# Designing a nanobody against an arthropod PH domain-containing protein

Target sequence: MAIEAMEGPLCKWTNVMKGWQYRWFVLDDNAGLLSYYTSKEKMIKGDRRGCVRLKGAVIGIDDEDDSTFTITVDGKMFHFQVECQLSLNS

Starting nanobody (both chains are numbered sequentially): QVQLQESGGGLVQAGGSLRLSCTVSGRTRRASILGWFRQAAGKGREFVAAMLGNGAWRYHTDSVKGRFTISKDSAKNTMYLQMNSLKPEDTAVYYCAHRRAPLIITREEYYDNWGQGTQVTVSS

Here is the predicted structure of the unmutated complex.
């Protein structure tokens, strides 16, 4: 089986103090798992920051905000953004 | 409503090159996916390549990595698939597709809009 996982940077909401944080994401379609790392280097080393199970998950989109989406699973909602706004934190 | 139209297919000798175009009409989200699939005669539709609507990441299936390159010209709202070093095994109908949400990029059942397809035939 070839590696068919999509990977790349996205921003994930963490909390009101840290806000949006860049993470390197790896999507494993077969396992139904979205893993995230603080960097690509950490991904190569296998130092995973966290993951989101996608089985039973609902992906939410907002027609008015074309850069964001959510994943809702097990009563938890995770917020993601492409091209996130880090100007105050960087 | 997103509508997609492929063009640029044709007959080419093995080792040759071809560039496919996918013209996108309608508005797409930055947090969306544009992709290429292909279907050889008698086979299912298989994933070739995909990118985020904003161009931030691109992914190519292993059998085309290094030979095919997905790209986008945002000014023309057109996605491309540059196919180099073509092999007879690349013979297929090529489809462009669009998914309104990011993620799950290789599974055809998650794509919302499809083009009609363009035939690529690679002769030995």
């Amino acid at each position: 089986m070839a590696i068919e996982a999509m990977e790349g940077p996205l921003c994930k909401w963490t909390n009101v103090m840290k806000g949006w944080q860049y993470r390197w994401f790896v999507l494993d379609d077969n396992a139904g798992l979205l893993s995230y790392y603080t960097s690509k280097e950490k991904m190569i080393k296998g130092d995973r920051r966290g993951c989101v199970r996608l089985k039973g998950a609902v992906i939410g989109i907002d027609d008015e905000d074309d850069s964001t989406f959510t994943i809702t699973v097990d009563g938890k909602m995770f917020h993601f953004q492409v091209e996130c706004q880090l100007s105050l934190n960087s | 409503q997103v509508q997609l139209q492929e063009s640029g297919g044709g007959l080419v000798q093995a080792g040759g090159s071809l560039r496919l175009s996918c013209t996108v009409s309608g508005r797409t989200r930055r947090a969306s996916i544009l992709g290429w699939f292909r279907q050889a005669a008698g086979k299912g539709r298989e994933f070739v390549a995909a990118m985020l609507g904003n161009g931030a990441w691109r992914y190519h299936t292993d059998s085309v990595k290094g030979r095919f390159t997905i790209s986008k010209d945002s000014a023309k709202n057109t996605m491309y698939l540059q196919m180099n070093s073509l092999k007879p095994e690349d013979t297929a109908v090529y489809y462009c597709a669009h998914r309104r949400a990011p993620l799950i990029i290789t599974r055809e059942e998650y794509y919302d809009n499809w083009g009609q397809g363009t035939q690529v035939t690679v002769s030995s």

All structures and changes in binding here are predictions, not measurements.

## Trial 1: L103R

L103R is strongly disfavored by the calculation. The binder's L103, in CDR3, lightly brushes the target's L27, L34, F69 and I71, and with arginine the complex can no longer be modelled reliably. A long, charged side chain is probably hard to accommodate among these hydrophobic residues.

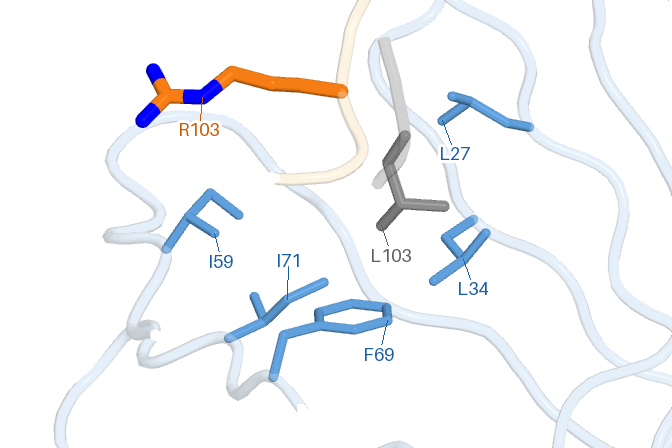
L103R near target L27, L34, I59, F69 and I71, with the old side chain gray, the new one orange and target residues blue. Only one of the repeated predictions is pictured each time, with dashes for its possible hydrogen bonds; some don't hold up in repeat predictions, and the text doesn't count them.

## Trial 2: R29H+R30N+L103Q

R29H+R30N+L103Q is predicted to weaken binding greatly. In CDR1, R29 lies against target I61 and D66 and hydrogen-bonds to the backbone of D62, D65 and T68. Its neighbor R30 forms salt bridges with target D66 and E83. Removing both arginines from this acidic surface is a plausible cause, but the variant's placement is uncertain and L103Q may contribute.

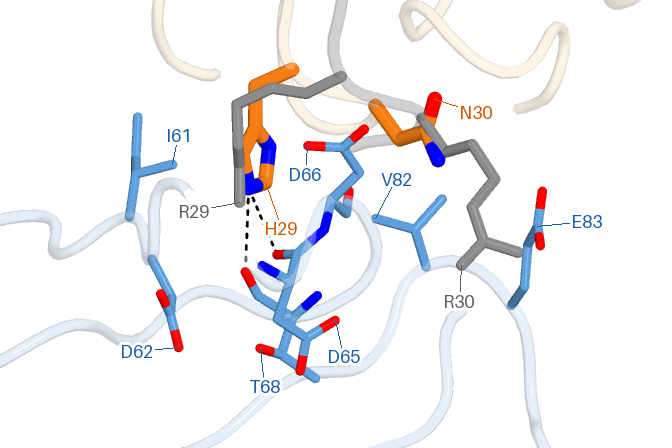
R29H and R30N beside target I61, D62, D65, D66, T68 and E83.

## Trial 3: R29N+L52K+L103D

The calculation strongly disfavors R29N+L52K+L103D, and gives no dependable binding geometry. Asparagine lacks the reach and charge of R29. The other mutations put charges in hydrophobic surroundings: L52, in CDR2, rests on target V82, and L103 faces the target's L27 and F69. Any of these could be costly.

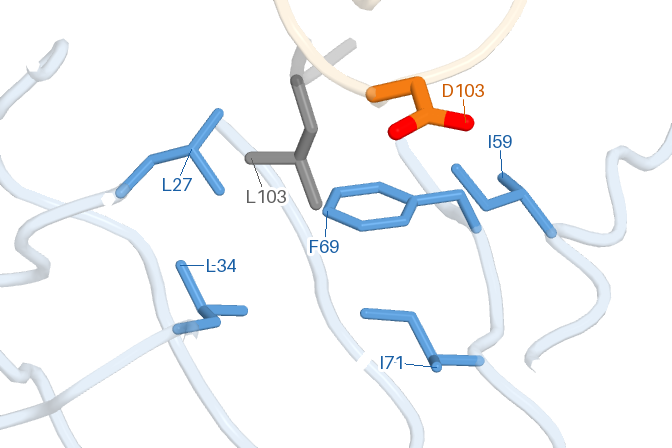
L103D near target L27, L34, F69 and I71, with the variant laid onto the earlier design's pose.

## Trial 4: T28Y+Y59F+I104P

T28Y+Y59F+I104P leaves predicted binding about the same, so the starting design remains the running best. Binder position 28 only grazes target D66 with either side chain. In CDR2, the ring at 59 moves from target E4 and A5 to M6, while P104 in CDR3 keeps a faint contact with target D29. These positions look tolerant.

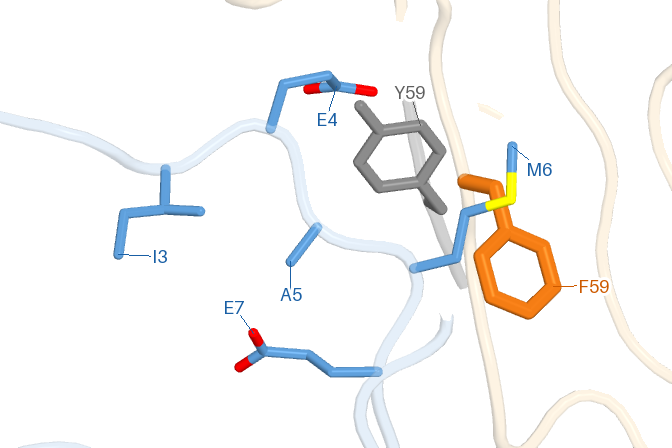
Y59F beside target E4, A5 and M6.

## Trial 5: R29Y+N54G+A56V

R29Y+N54G+A56V is predicted to destabilize the complex. Y29 contacts target D66 and hydrogen-bonds to D63, but loses arginine's bonds to the target backbone. In CDR2, G54 bonds through its backbone to target E83, which N54 also reached, and V56 newly touches target P9. The lost R29 network is a likely cost, though it is not tested separately here.

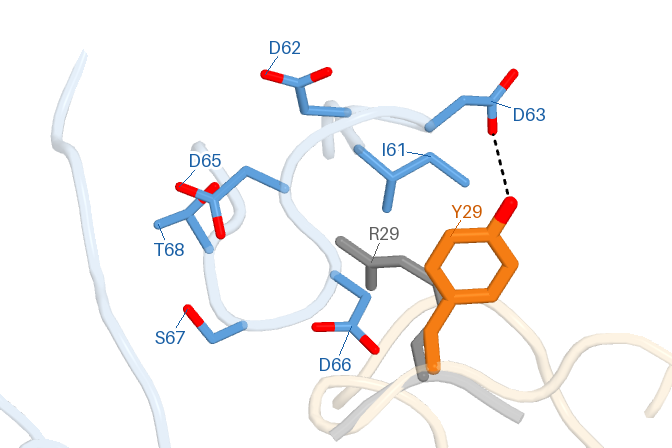
R29Y among target I61, D62, D63, D65, D66 and T68.

## Trial 6: R29Y+R30N+P102K

With R29Y+R30N+P102K, predicted binding weakens sharply and no trustworthy arrangement emerges. The CDR1 arginines that engage the target's acidic loop around D66 are both gone. In CDR3, a flexible, charged lysine replaces the rigid proline resting on target F69, so both loops may lose their footing.

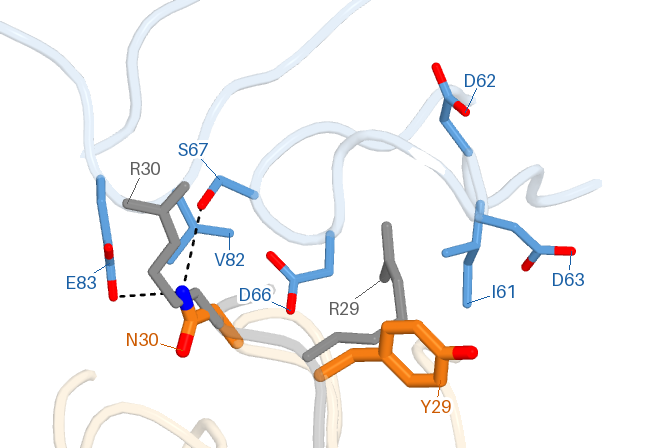
R29Y and R30N near target I61, D62, D63, D66 and E83.

## Trial 7: A31G+R100K+T106N

A31G+R100K+T106N is disfavored by the calculation. In the running best, A31 sits against target S67 and V82, R100 touches target I61 and pairs with D63, and T106 contacts target E4 and hydrogen-bonds to D29. The mutations are chemically modest, although glycine removes a methyl group and may loosen CDR1. The variant's position is too uncertain to show which contacts survive.

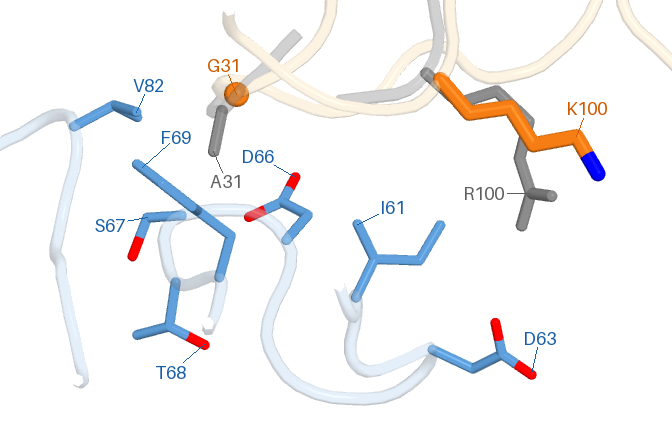
A31G and R100K near target I61, D63, D66, S67 and V82.

## Trial 8: W57R+P102R+R107S

W57R+P102R+R107S is predicted to destabilize the complex severely, leaving no reliable model. W57, in CDR2, covers the target from M6 to L10 and hydrogen-bonds to the P9 backbone. Arginine probably cannot replace that broad aromatic surface. However, P102R also puts a charge beside target F69, and R107S alters a marginal contact with target D29 and N30.

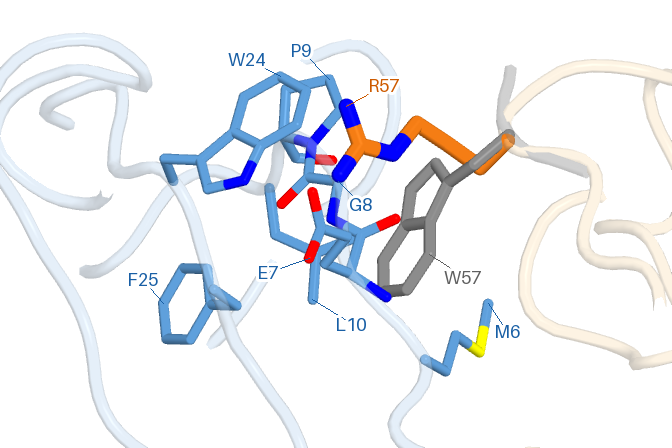
W57R beside target M6 through L10 and F25, with the variant laid onto the earlier design's pose.

## Trial 9: I33L+Y59G+I104P

The calculation is essentially indifferent to I33L+Y59G+I104P. L33, in CDR1, touches target M6 more lightly than isoleucine does, G59 gives up tyrosine's packing with target E4 and A5, and P104 again skims target D29. Meanwhile, W57 gains contacts with target G8 and F25, and N54 with V82. The ring at binder position 59 appears dispensable, perhaps because its neighbors compensate.

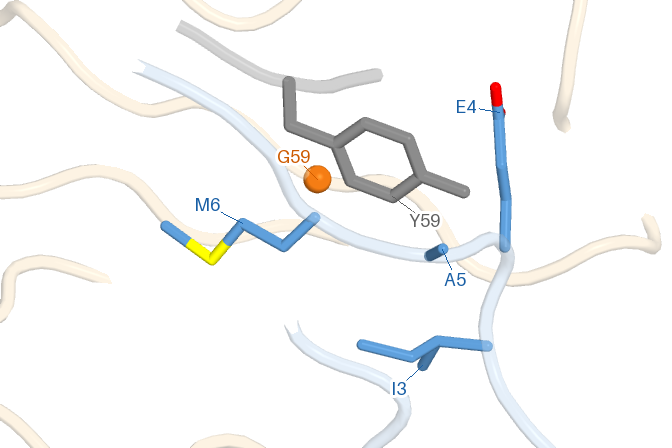
Y59G near target E4, A5 and M6.

## Trial 10: R30F+A31L+T106Y

A large loss of binding is predicted for R30F+A31L+T106Y, and the binder cannot be placed with confidence. Phenylalanine cannot make R30's salt bridges to target D66 and E83. Leucine may crowd the space A31 occupies by target S67 and V82, and tyrosine may disturb T106's hydrogen bond to target D29.

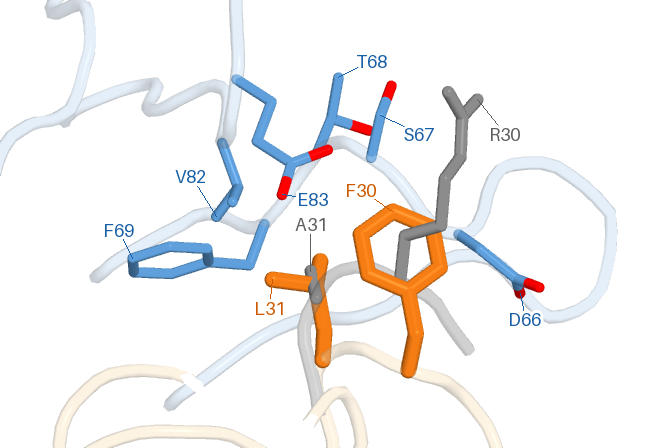
A31L and R30F near target D66, S67, V82 and E83.

## Trial 11: I33T+L52Q+I105M

I33T+L52Q+I105M makes no clear difference to predicted binding. T33 loses contact with target M6, and Q52 leaves target V82 and just reaches L10. In CDR3, position 105 shifts from target M6 to L27 and D29. Elsewhere, P102 gains target V82, while R100 loses its salt bridge to target D63. Gains and losses seem to cancel.

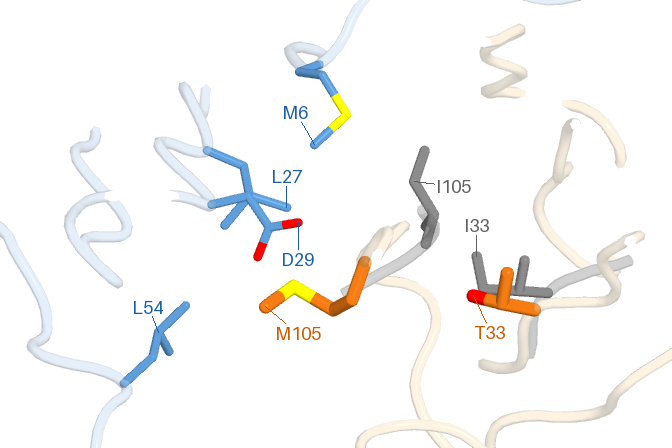
I105M and I33T near target M6, L27 and D29.

## Trial 12: R29Q+R99M+T106V

R29Q+R99M+T106V is heavily disfavored by the calculation, with no credible docked structure. Glutamine can donate hydrogen bonds, but lacks the charged guanidinium group that R29 presents to the target's acidic loop. V106 has no hydroxyl to offer target D29, and M99 replaces a CDR3 arginine only faintly touching target I59. Their separate effects are unknown.

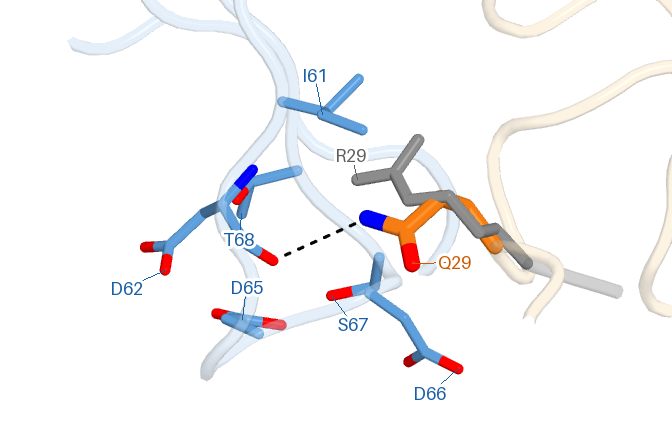
R29Q beside target I61, D62, D65, D66 and T68.

## Trial 13: Y59V+R100I+L103N

Predicted binding holds roughly steady with Y59V+R100I+L103N. V59 settles against target M6. I100 keeps the contact with target I61 without the salt bridge to D63, and N103 stays loosely near target L27, L54 and I59. Binder residues 104 to 106 gain contacts with target D29, which may offset the losses. Position 103 can therefore take a small, neutral polar residue, at least in this company.

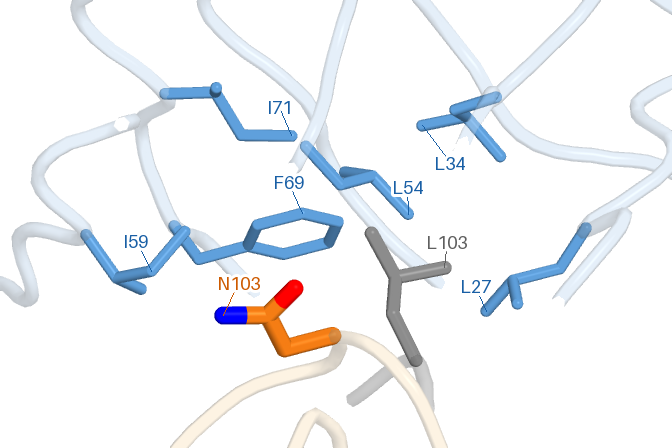
L103N near target L27, L34, L54, I59 and F69.

## Trial 14: R29N

R29N alone is predicted to weaken binding greatly, and the modelled arrangement becomes unreliable. This isolates the value of the binder's R29. Its length and charged tip probably let it lie along target I61 and D66 while bonding to the backbone of D62, D65 and T68. This mutation could by itself account for trial 3.

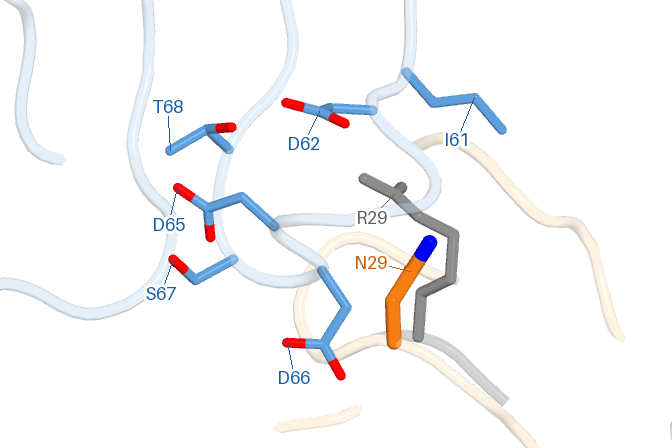
R29N among target I61, D62, D65, D66 and T68.

## Trial 15: I33P+L52W+R58I

I33P+L52W+R58I is predicted to strengthen binding and becomes the running best. Where L52 reaches only target V82, W52 spans L10, F69 and V82. P33 gives up target M6, and position 58 has no stable contact before or after. Nearby, A56 takes over target P9 from W57, which gains F25, while A31 loses target S67 and V82.

Fuller coverage of a hydrophobic patch by tryptophan is the likeliest explanation, although changes in loop shape from the other mutations could matter too.

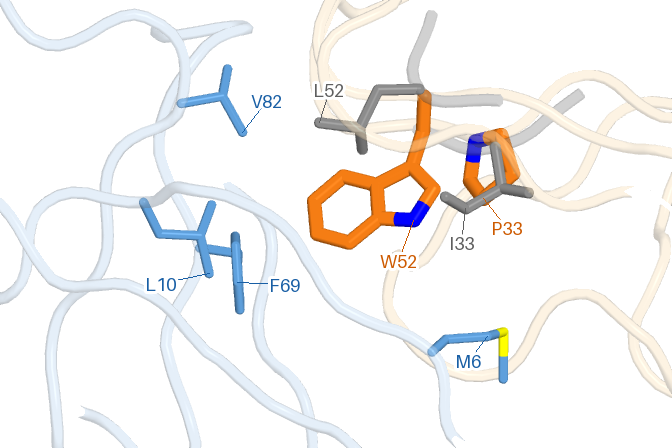
L52W and I33P near target M6, L10, F69 and V82.

## Trial 16: L34M+N54G+I105R

Added to that design, L34M+N54G+I105R is favored by the calculation and is carried forward. R105 trades isoleucine's contact with target M6 for a salt bridge to target D29. G54 bonds to target E83 through its backbone, and binder position 34 remains off the interface. R30 now lies against target S67 and E83 but loses its E83 salt bridge, and L103 leaves target I59 and F69.

The new charge pair may drive the gain, but no variant isolates it. N54G also appears in the disfavored trial 5, so its own value is unclear.

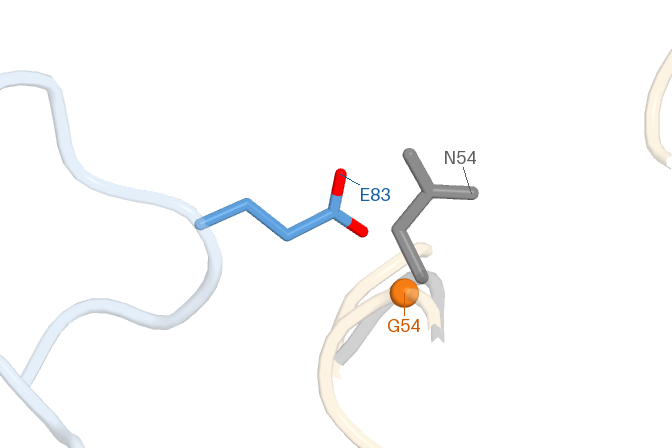
N54G beside target E83.

## Trial 17: R29Y+G54S+I104F

Relative to the new running best, R29Y+G54S+I104F is predicted to weaken binding. Y29 contacts target I61 and D66 and bonds to D63, but loses R29's bond to the D62 backbone. S54 still bonds to target E83, and F104 touches target M6 as isoleucine does. Even new R30 salt bridges to target D65 and E83 do not rescue it. As in trial 5, tyrosine seems an incomplete substitute for R29.

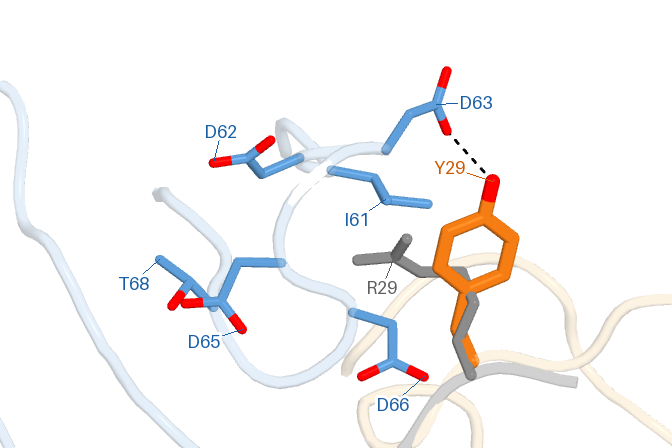
R29Y beside target I61, D62, D63 and D66.

## Trial 18: Y110E

Y110E is predicted to stabilize the complex and joins the running best. Neither side chain at this CDR3 position makes a lasting contact with the target, so the contacts do not explain the gain. An effect on loop conformation is possible.

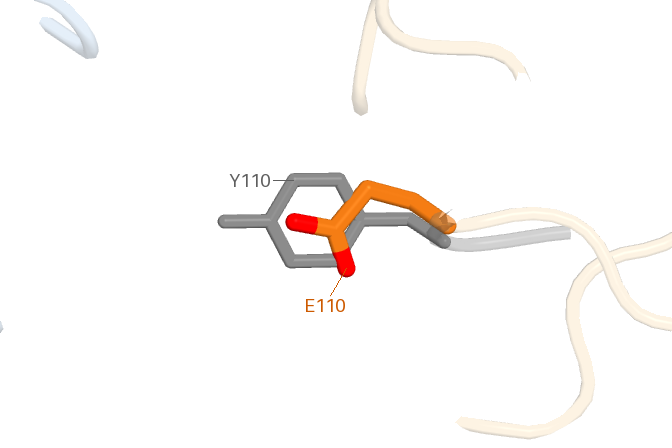
Y110E, with no target residue close enough to be drawn.

## Trial 19: R30H+A31R+A56M

The calculation strongly disfavors R30H+A31R+A56M. H30 keeps a backbone hydrogen bond to target D66 but loses the salt bridge and the packing with D66, S67 and E83. R31 forms its own salt bridges to target D66 and E83, and M56 stays on target P9. R100 also loses its pairing with target D63. Moving the arginine along by one position apparently does not replace R30, though the bulkier residues at 31 and 56 may also be responsible.

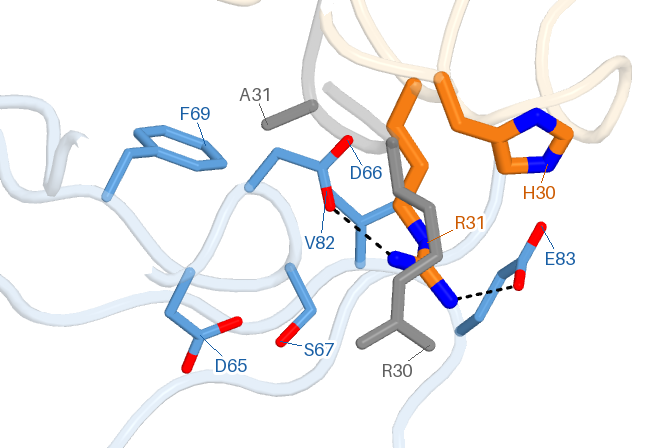
A31R and R30H near target D65, D66, S67, V82 and E83.

## What this target wants from a binder

The best design comes from trial 18 and carries I33P+L34M+L52W+N54G+R58I+I105R+Y110E. It has a confidently modelled interface and is predicted to bind far better than the start.

Final sequence: QVQLQESGGGLVQAGGSLRLSCTVSGRTRRASPMGWFRQAAGKGREFVAAMWGGGAWIYHTDSVKGRFTISKDSAKNTMYLQMNSLKPEDTAVYYCAHRRAPLIRTREEEYDNWGQGTQVTVSS

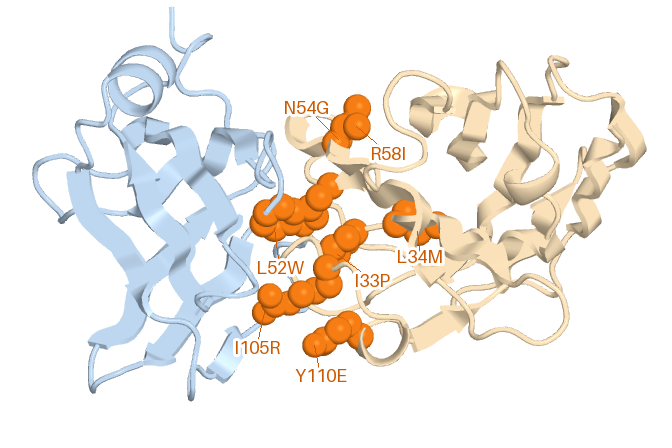
The final complex, with the target pale blue, the binder pale orange and side chains that differ from the start as orange spheres.

The predictions favor arginines in CDR1 facing the target's acidic loop from D62 to D66. R29 has the firmest support: every variant replacing it is disfavored, including a single mutation. R30, paired with target D66, and the small A31, against target S67 and V82, also look worth keeping, though they are only changed in combinations.

In CDR2, the predictions favor large aromatic side chains, with W52 over target L10, F69 and V82, and W57 along target M6 to L10 and F25. In CDR3, the favored design rests P102 on target I59, I61 and F69 and pairs R105 with target D29. R100 pairs with target D63, though that bridge appears expendable. E110 improves predicted binding without direct contact, and binder positions 33, 59 and 104 tolerate varied side chains.

The calculations argue against replacing R29 or putting arginine at binder position 103. More tentatively, they discourage giving up R30 or W57, enlarging A31, and placing charges at 52 or 102, which face the target's hydrophobic surface.